The target is a DUF559 domain-containing protein from Piscirickettsia, possibly a single domain of it. Its site combines helices, loops and one strand residue. The binder is an antibody Fv with a heavy chain (HC) and a light chain (LC), each numbered sequentially. Every structure and binding effect here is inferred by computation, not observed.

Target sequence: MPSRVSAGERAFKLHCRLEKITLPEQEYRFHKTRKWRFDFAWPDLKIAVEVEGGAYSQGRHTRGKGFEADCEKYNTATESGWRVFRYSTQQVSQYIAIRQLKRVLEKYHVDD

Starting design: VH: EVQLVESGGGLVQPGGSLRLSCAASGFSIRYRAMHWVRQAPGKGLEWVAAIDPLEDKTYYADSVKGRFTISADTSKNTAYLQMNSLRAEDTAVYYCSRSSILKALAVWGQGTLVTVSS VL: DIQMTQSPSSLSASVGDRVTITCRASQDIDDSLAWYQQKPGKAPKLLIYSADKLQSGVPSRFSGSRSGTDFTLTISSLQPEDFATYYCQQYDDYPWTFGQGTKVEIK

Predicted structure:
């Protein structure tokens, strides 16, 4: 089966290129035993980005066990020192995501 | 500590070949573009080549296209510059550099000298 | 290819002077312009990226600015350790290109 990339994820990559930001790793596994993945990561900076394609649906993120599984994933990421940024596909398309991430990369001098 | 160490420079005759190495430590070269920049004695800086491992793309200055090949071995955390058909004007100190997340060249090695002379 | 025209090629200045170096791009490069300092026998050191952003660890007396395709590096009060050669460099499009450099010397 060919790999699937949402419109939001494709837009995010394009925005990285337009803003001269190094493309992040895609579908990054951050835990050695659990199958958790970030949509995008800069692992050497411990910055991750999630594009929530189902934010306006009655999908996994709004139901009890799915919500609790997400809580476990993101709390574990936080405990390990990750900075996880989460955006809807609409926020990505509106340039909100990349504008914020560029400020983050500039402000924290995470580069080096 | 983030470091880059070049090696492999030396004296070579015109038409010869040489391979430069750039050993990286303190970060993985998988996540950043690696660059070679050269400086002829008493002259300015000249960008030579880049490799972007995530996009699987290489780029070259016109002066070296077809003669030089940049590559990377992530298992050894090392970038390489294979230089073929060397000419006198290729004589320079060759620096390895890593781009910042915002693309500028923030990390540099101390350089390795390549001398092309009969 | 994008040409970077840097001026002056050299200048003489005294400690405490305000020093200005300019760089002109042959086409629009947005803010994809960096400034480097290089001392004899040493690798270049990044000072400014994105035209006007100060790299971590670089003294605040260094600043960059942009007007269209004209870029300026300013040292507000020159210090003894600032005598060096300075290069601009565009990273908007490959091949990346440097200006020819400006040597800042003691008057």
């Amino acid at each position: 089966m060919p790999s699937r990339v949402s419109a939001g994820e494709r837009a995010f990559k394009l925005h990285c290129r337009l803003e001269k930001i190094t493309l992040p790793e895609q579908e990054y596994r951050f835990h050695k035993t659990r199958k958790w993945r970030f949509d995008f990561a800069w692992p050497d900076l411990k910055i991750a980005v999630e594009v929530e394609g189902g934010a306006y649906s009655q999908g996994r993120h709004t139901r009890g066990k799915g919500f609790e599984a997400d809580c476990e994933k993101y709390n574990t990421a936080t405990e390990s020192g990750w900075r996880v940024f989460r955006y809807s596909t609409q926020q990505v398309s509106q340039y909100i995501a990349i504008r914020q991430l560029k400020r983050v990369l500039e402000k924290y001098h995470v580069d080096d | 500590e983030v470091q880059l160490v070049e090696s492999g420079g030396g004296l070579v005759q015109p038409g010869g070949s040489l391979r430069l190495s750039c050993a990286a430590s303190g970060f993985s070269i998988r996540y950043r573009a690696m660059h070679w920049v050269r400086q002829a004695p008493g002259k300015g800086l000249e960008w030579v080549a880049a490799i972007d491992p995530l996009e699987d793309k290489t780029y070259y200055a016109d002066s070296v296209k077809g003669r030089f090949t940049i590559s990377a071995d992530t298992s050894k955390n090392t970038a390489y510059l294979q230089m073929n058909s060397l000419r006198a004007e290729d004589t320079a100190v060759y620096y390895c550099s890593r781009s910042s997340i915002l693309k500028a060249l923030a990390v540099w090695g101390q350089g390795t000298l390549v001398t092309v002379s009969s | 290819d994008i040409q970077m025209t840097q001026s002056p090629s050299s200048l003489s200045a005294s400690v405490g002077d305000r020093v200005t170096i300019t760089c002109r791009a042959s086409q629009d490069i947005d803010d994809s312009l960096a400034w480097y300092q290089q001392k004899p026998g040493k690798a270049p050191k990044l000072l400014i990226y994105s035209a006007d952003k100060l790299q971590s660890g670089v003294p605040s007396r260094f600043s960059g600015s942009r007007s269209g395709t004209d870029f300026t590096l300013t040292i507000s009060s020159l210090q003894p350790e600032d005598f060096a050669t300075y290069y601009c460099q565009q990273y908007d499009d490959y091949p990346w290109t440097f200006g020819q450099g400006t040597k800042v010397e003691i008057k």

Each variant is built on, and compared with, the working design, the best found up to that point.

Problem: Is HC isoleucine 101 to asparagine predicted to improve binding to the target?

Solution: No, predicted binding is far worse. HC Ile101, in CDR-H3, hydrogen-bonds to target Thr22 and packs against Thr22, Trp42, Leu45 and Leu105. The variant cannot be placed reliably, probably because a polar amide suits this hydrophobic patch poorly.

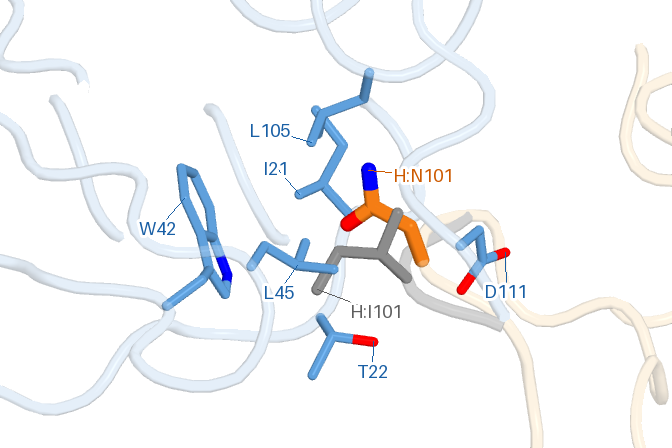
HC isoleucine 101 to asparagine, overlaid on the earlier pose near target Thr22, Trp42, Leu45 and Leu105, with the old side chain gray, the new orange and the target blue. Only one of the repeated predictions is pictured each time, with dashes for its possible hydrogen bonds; the text goes by what most predictions agree on, which may be fewer bonds.

Problem: Is HC arginine 98 to histidine likely to strengthen binding?

Solution: No, it probably weakens it greatly. HC Arg98, in CDR-H3, only grazes target Asp111 and Asp112, yet histidine leaves no dependable pose. Such faint contacts do not explain the loss, though arginine may support the loop's shape.

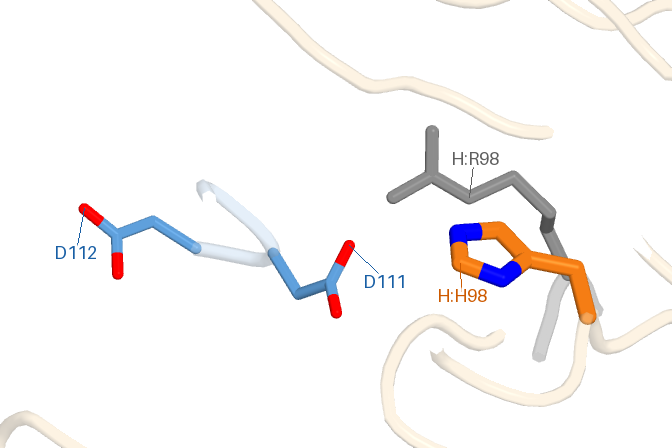
HC arginine 98 to histidine, with target Asp111 and Asp112.

Problem: Does the HC lysine 103 to glycine variant retain less predicted affinity than the working design?

Solution: No, it retains about the same. HC Lys103, in CDR-H3, rests against target Lys20 and Ile21, while glycine just brushes Lys20. Lysine's packing may be offset by repulsion from Lys20. The working design is unchanged.

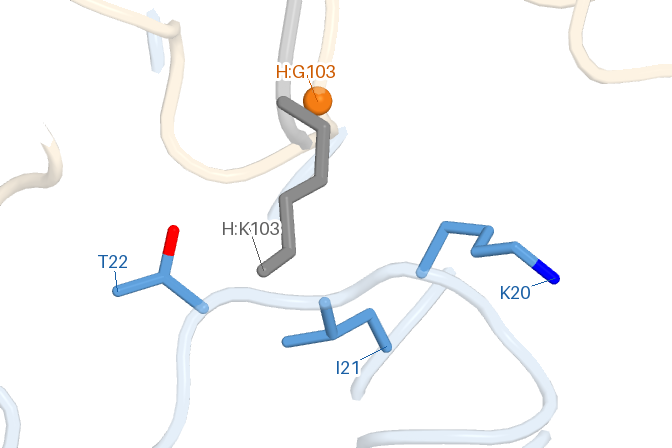
HC lysine 103 to glycine, with target Lys20, Ile21 and Thr22.

Problem: Is the variant with HC arginine 98 to isoleucine, HC leucine 102 to alanine and LC serine 56 to proline a weaker or stronger partner?

Solution: Much weaker, the model suggests, and its position is uncertain. HC Leu102, in CDR-H3, packs against target Leu105 and Glu106, which alanine would struggle to reach. The variant also removes HC Arg98 and LC Ser56, which skims target His109, so the cause is unresolved.

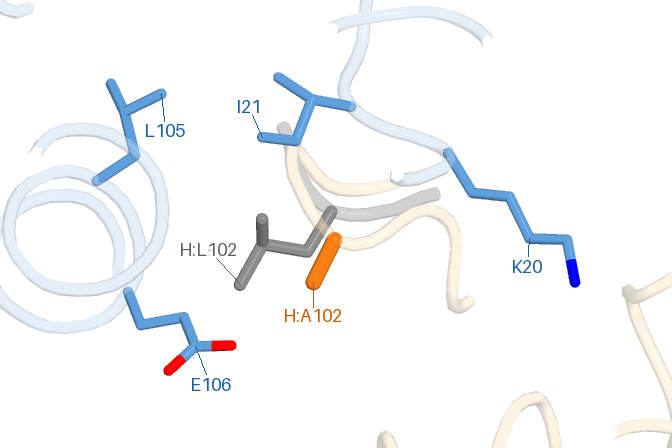
HC leucine 102 to alanine, with target Lys20, Ile21, Leu105 and Glu106.

Problem: I'm considering ordering the HC isoleucine 101 to lysine variant. Should I expect better or worse binding?

Solution: Worse; predicted binding drops sharply and no convincing complex forms. Lysine would bring a charge to target Trp42, Leu45 and Leu105. Together with asparagine, this suggests the position needs a nonpolar side chain.

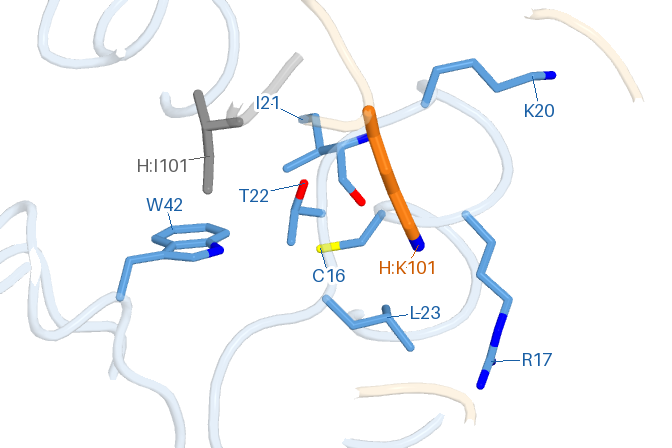
HC isoleucine 101 to lysine, overlaid on the earlier pose near target Arg17, Ile21, Thr22 and Trp42.

Problem: Do HC arginine 32 to aspartate, HC leucine 54 to alanine and LC tyrosine 49 to phenylalanine improve predicted binding?

Solution: No, they make it far worse, leaving no trustworthy pose. HC Arg32, in CDR-H1, forms salt bridges with target Asp44 and Asp111, which would likely repel aspartate. HC Leu54 packs on target Glu25 and LC Tyr49 grazes target Glu106, so those mutations may also contribute.

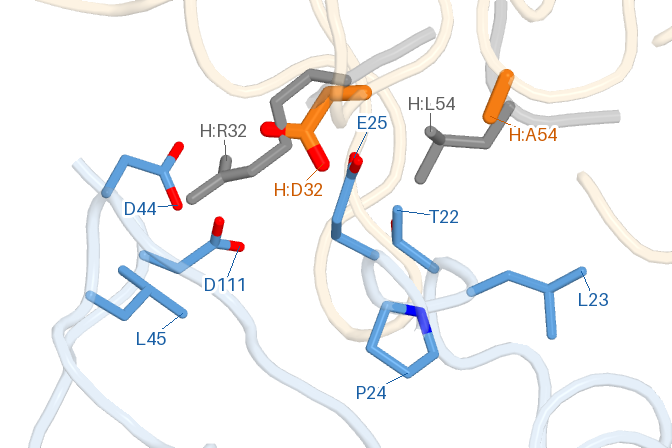
HC arginine 32 to aspartate and leucine 54 to alanine, overlaid on the earlier pose near target Glu25, Asp44 and Asp111.

Problem: Is HC lysine 103 to leucine likely to strengthen binding?

Solution: Yes, likely. Leucine packs on target Lys20 and Thr22, where lysine met Lys20 and Ile21, and HC Tyr31 trades target Glu25 for Asp44. Leucine plausibly sheds the repulsive charge while supplying packing that glycine cannot. This becomes the working design.

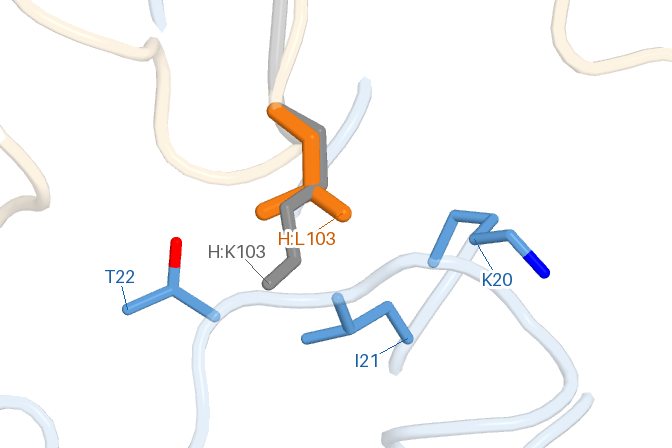
HC lysine 103 to leucine, with target Lys20, Ile21 and Thr22.

Problem: With HC arginine 30 to histidine, HC serine 100 to threonine and LC lysine 53 to arginine, does the variant retain less predicted affinity?

Solution: Yes, it retains less. HC Arg30's salt bridge to target Glu25 dwindles to a faint touch. HC Thr100 keeps the hydrogen bond to target Thr22 and adds packing on His109, while LC Arg53 gains a salt bridge to target Glu106. Losing the Glu25 pairing may outweigh these gains.

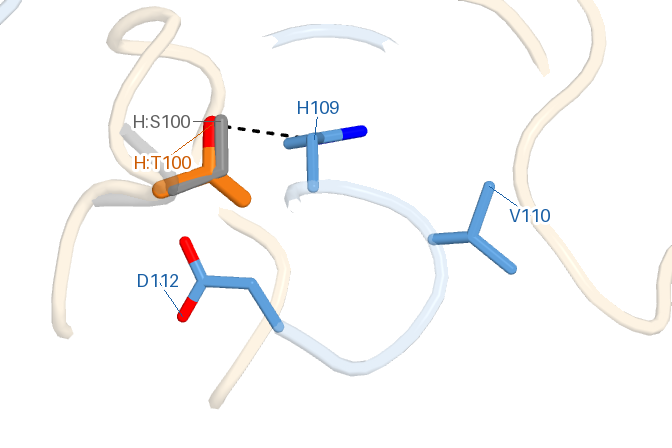
HC serine 100 to threonine, with target His109, Val110 and Asp112.

Problem: Is the variant with HC serine 100 to asparagine, HC leucine 102 to phenylalanine and LC serine 32 to alanine a weaker or stronger partner?

Solution: Stronger, it appears from the model. HC Phe102 keeps leucine's contacts with target Leu105 and Glu106 and also reaches Ile21, Lys102 and His109. HC Asn100 still bonds to target Thr22 and now meets Asp112, while LC position 32 still only grazes target Lys20. The ring's broader coverage is a plausible but unisolated cause. All three mutations carry forward.

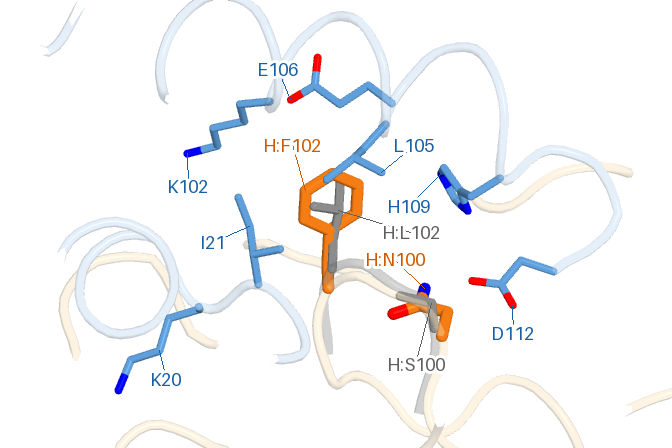
HC leucine 102 to phenylalanine and serine 100 to asparagine, with target Ile21, Leu105, Glu106, His109 and Asp112.

Problem: Suppose I order the variant with HC serine 99 to arginine, phenylalanine 102 to tyrosine and leucine 103 to methionine. Does it bind better or worse?

Solution: Worse; predicted binding falls steeply. HC Arg99 loses serine's light touch on target Thr22. HC Tyr102 keeps most of the ring's packing and hydrogen-bonds to the backbone of target Lys102 and Glu106. HC Met103 swaps target Thr22 for Ile21. These contacts leave so large a drop unexplained.

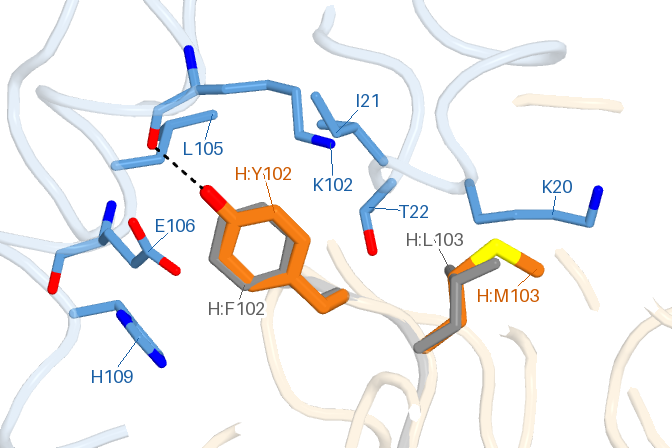
HC phenylalanine 102 to tyrosine and leucine 103 to methionine, with target Lys20, Ile21, Lys102 and Glu106.

Problem: Does HC arginine 32 to asparagine improve modelled binding?

Solution: No, it makes it far worse. HC Arg32 now forms salt bridges with target Asp44 and Asp112, whereas asparagine only hydrogen-bonds to Asp44. This lone mutation suggests the acidic pair needs a long, positive side chain.

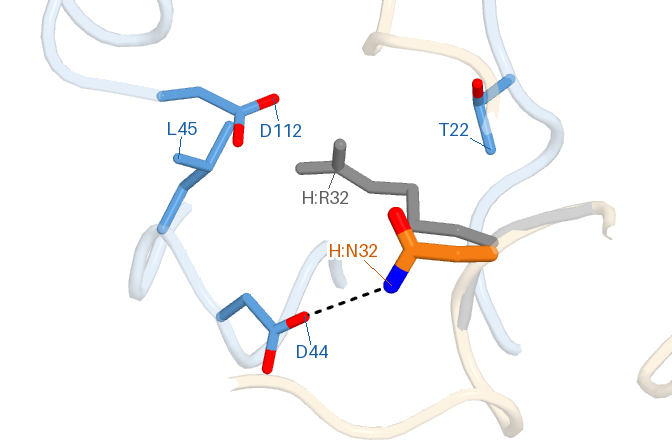
HC arginine 32 to asparagine, with target Asp44 and Asp112.

Problem: Is LC lysine 53 to arginine, on its own, likely to strengthen binding?

Solution: No, it is probably neutral and is not kept. In CDR-L2, a glancing contact with target Glu106 becomes a salt bridge, but water may compete for that pairing. The earlier loss with this mutation therefore probably came from the accompanying HC changes.

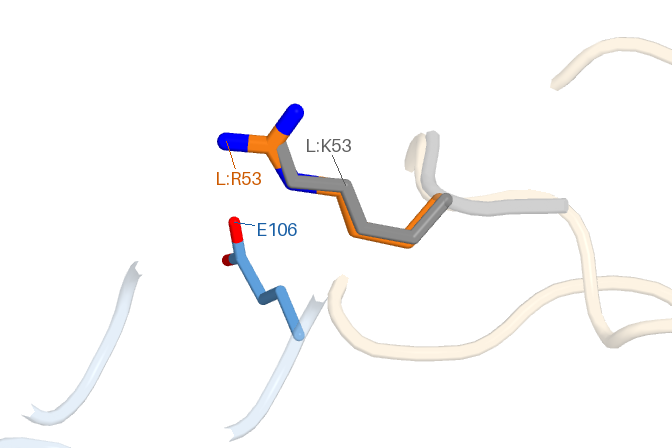
LC lysine 53 to arginine, with target Glu106.

Problem: Does the LC glutamine 55 to alanine variant retain less computed affinity?

Solution: No, it retains roughly the same. LC Gln55, in CDR-L2, hydrogen-bonds to the backbone of target Asp112, and alanine makes no lasting contact. That bond seems dispensable, though the working design keeps glutamine.

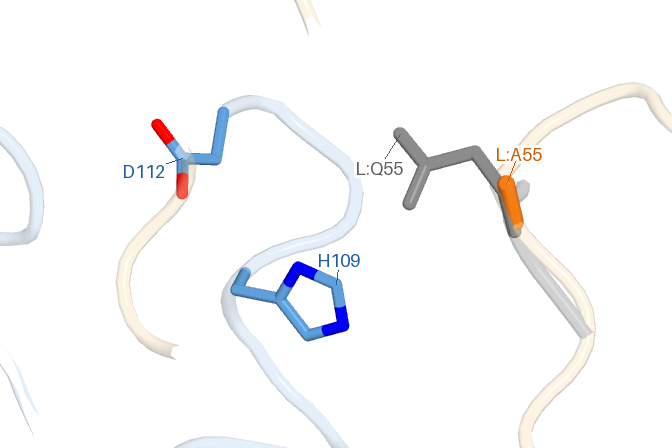
LC glutamine 55 to alanine, with target His109 and Asp112.

Problem: Is the variant with HC glutamate 55 to proline, arginine 98 to lysine and asparagine 100 to leucine a weaker or stronger partner?

Solution: Far weaker by prediction, with no settled placement. HC Glu55, in CDR-H2, forms salt bridges with target Lys13 and Arg17, which proline cannot. HC Arg98 now pairs with target Asp112, and HC Asn100 contacts target Thr22 and Asp112. Disturbing any of these could matter.

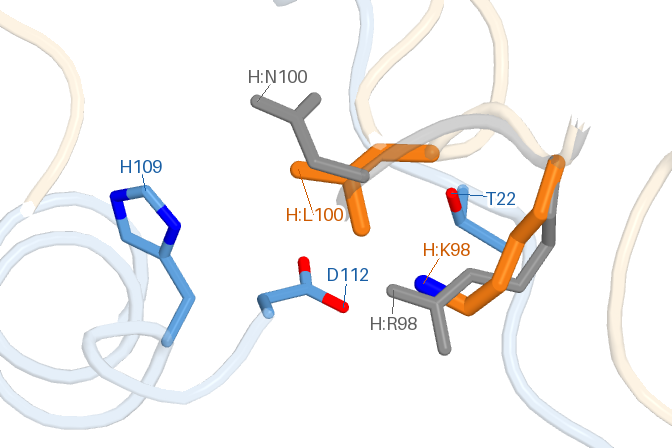
HC asparagine 100 to leucine and arginine 98 to lysine, overlaid on the earlier pose near target Thr22, His109 and Asp112.

Problem: I could order the variant with HC tyrosine 31 to arginine, HC isoleucine 101 to leucine and LC tyrosine 49 to threonine. Does it bind better or worse?

Solution: Worse; predicted binding drops. HC Arg31 gains salt bridges to target Glu25 and Asp44, but HC Arg32 loses Asp44. HC Leu101 keeps its hydrogen bonds to target Thr22 and reaches Val110, yet loses Trp42, His109 and Asp112. LC Thr49 gives up tyrosine's hydrogen bond and packing with target His109. The new charge pairs apparently cannot offset these losses.

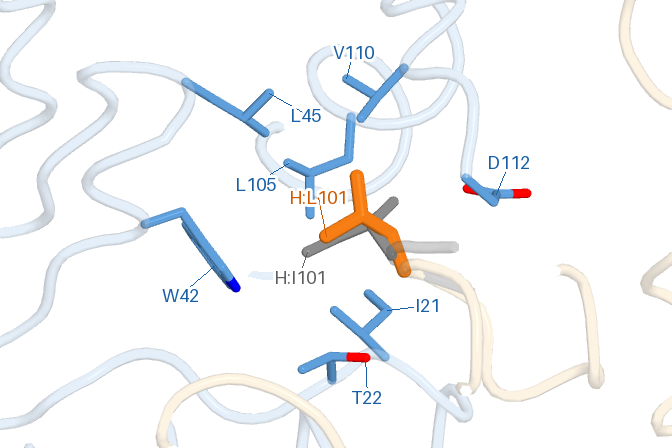
HC isoleucine 101 to leucine, with target Thr22, Trp42, Leu45, Leu105 and Val110.

Problem: Do HC proline 53 to valine, HC serine 99 to glutamate and LC aspartate 30 to serine improve predicted binding?

Solution: Yes. HC position 53 and LC position 30 make no steady target contact before or after, and HC Glu99 merely brushes target Thr22, as serine does. HC Leu103 gains packing on target Ile21. Direct contacts explain little, so loop shape may be involved. All three mutations join the working design.

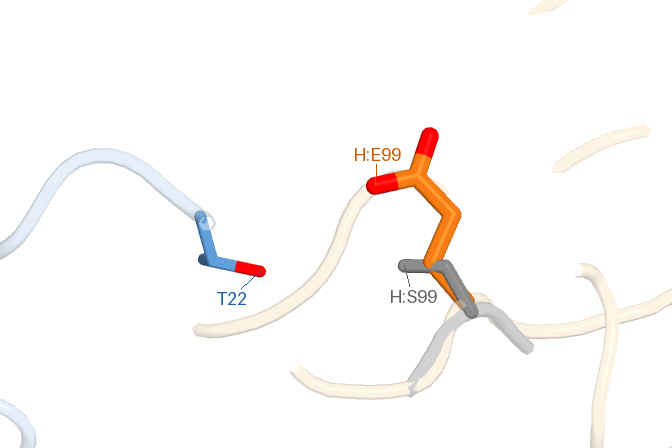
HC serine 99 to glutamate, with target Thr22.

Problem: Are HC aspartate 52 to asparagine, HC leucine 103 to glycine and LC aspartate 31 to tyrosine likely to strengthen binding?

Solution: No, they probably weaken it. Glycine forfeits HC Leu103's packing on target Lys20, Ile21 and Thr22, and HC Glu55 loses target Lys13. LC Tyr31 gains contacts with target Glu19 and Lys20, while HC position 52 stays off the interface. Losing leucine is a likely contributor, given its earlier benefit.

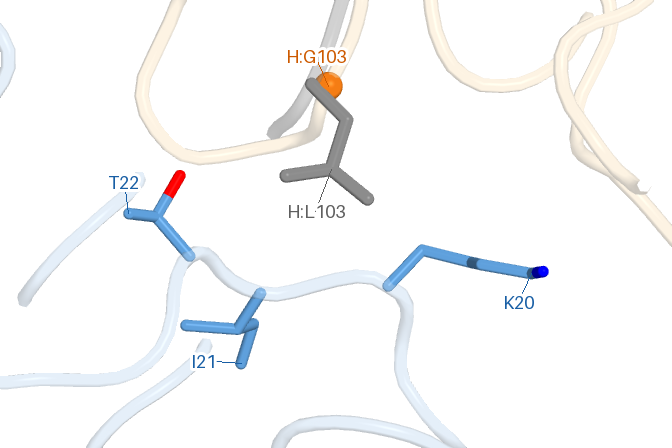
HC leucine 103 to glycine, with target Lys20, Ile21 and Thr22.

Problem: With HC arginine 32 to glycine, HC leucine 54 to methionine and LC tyrosine 49 to glycine, does the variant retain less predicted affinity?

Solution: Yes, much less. The glycines erase HC Arg32's salt bridges and LC Tyr49's hold on target His109, and HC Arg98 switches from target Asp112 to Asp44. HC Met54 extends its packing from target Glu25 to Leu23 and Pro24. The drop fits the earlier cost of replacing HC Arg32, though the other mutations may contribute.

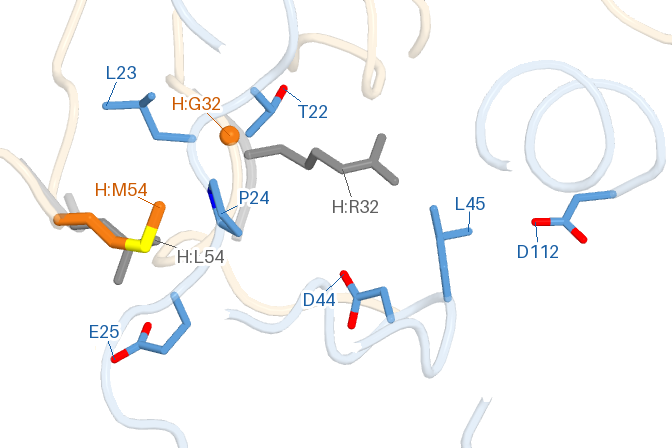
HC leucine 54 to methionine and arginine 32 to glycine, with target Leu23, Glu25, Asp44 and Asp112.

The best design is the last working design, carrying HC Val53, Glu99, Asn100, Phe102 and Leu103 with LC Ser30 and Ala32. It is predicted to bind far better than the start, with a confidently modelled interface.

Final design: VH: EVQLVESGGGLVQPGGSLRLSCAASGFSIRYRAMHWVRQAPGKGLEWVAAIDVLEDKTYYADSVKGRFTISADTSKNTAYLQMNSLRAEDTAVYYCSRENIFLALAVWGQGTLVTVSS VL: DIQMTQSPSSLSASVGDRVTITCRASQDISDALAWYQQKPGKAPKLLIYSADKLQSGVPSRFSGSRSGTDFTLTISSLQPEDFATYYCQQYDDYPWTFGQGTKVEIK

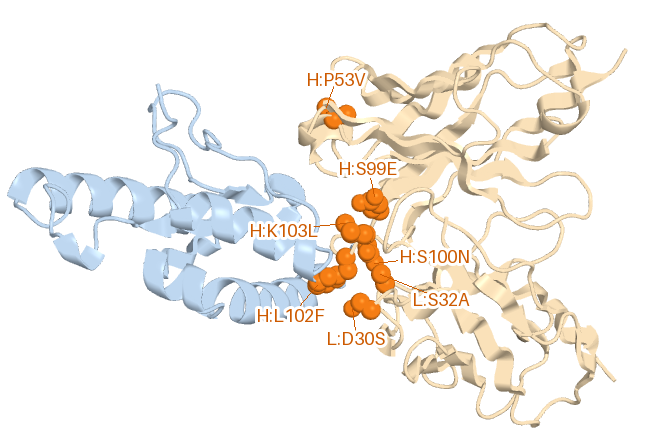
The final complex, with the target pale blue, the binder pale orange and side chains that differ from the start as orange spheres.

The predictions favor a hydrophobic CDR-H3 tip surrounded by complementary charges. At the tip, they favor HC Ile101 against target Trp42, Leu45 and Leu105, with backbone bonding to Thr22, and HC Leu103 along target Lys20 to Thr22. HC Phe102 suits target Ile21, Leu105 and His109, although it is never tested alone.

Around the tip, they favor HC Arg32 and Arg98 facing target Asp44 and Asp112. Combined mutations give weaker support for HC Arg30 at target Glu25, HC Glu55 at target Lys13 and Arg17, and LC Tyr49 at target His109. They argue against polar or charged side chains at HC position 101, replacing HC Arg32 or Arg98, and assuming that an extra salt bridge or hydrogen bond will help.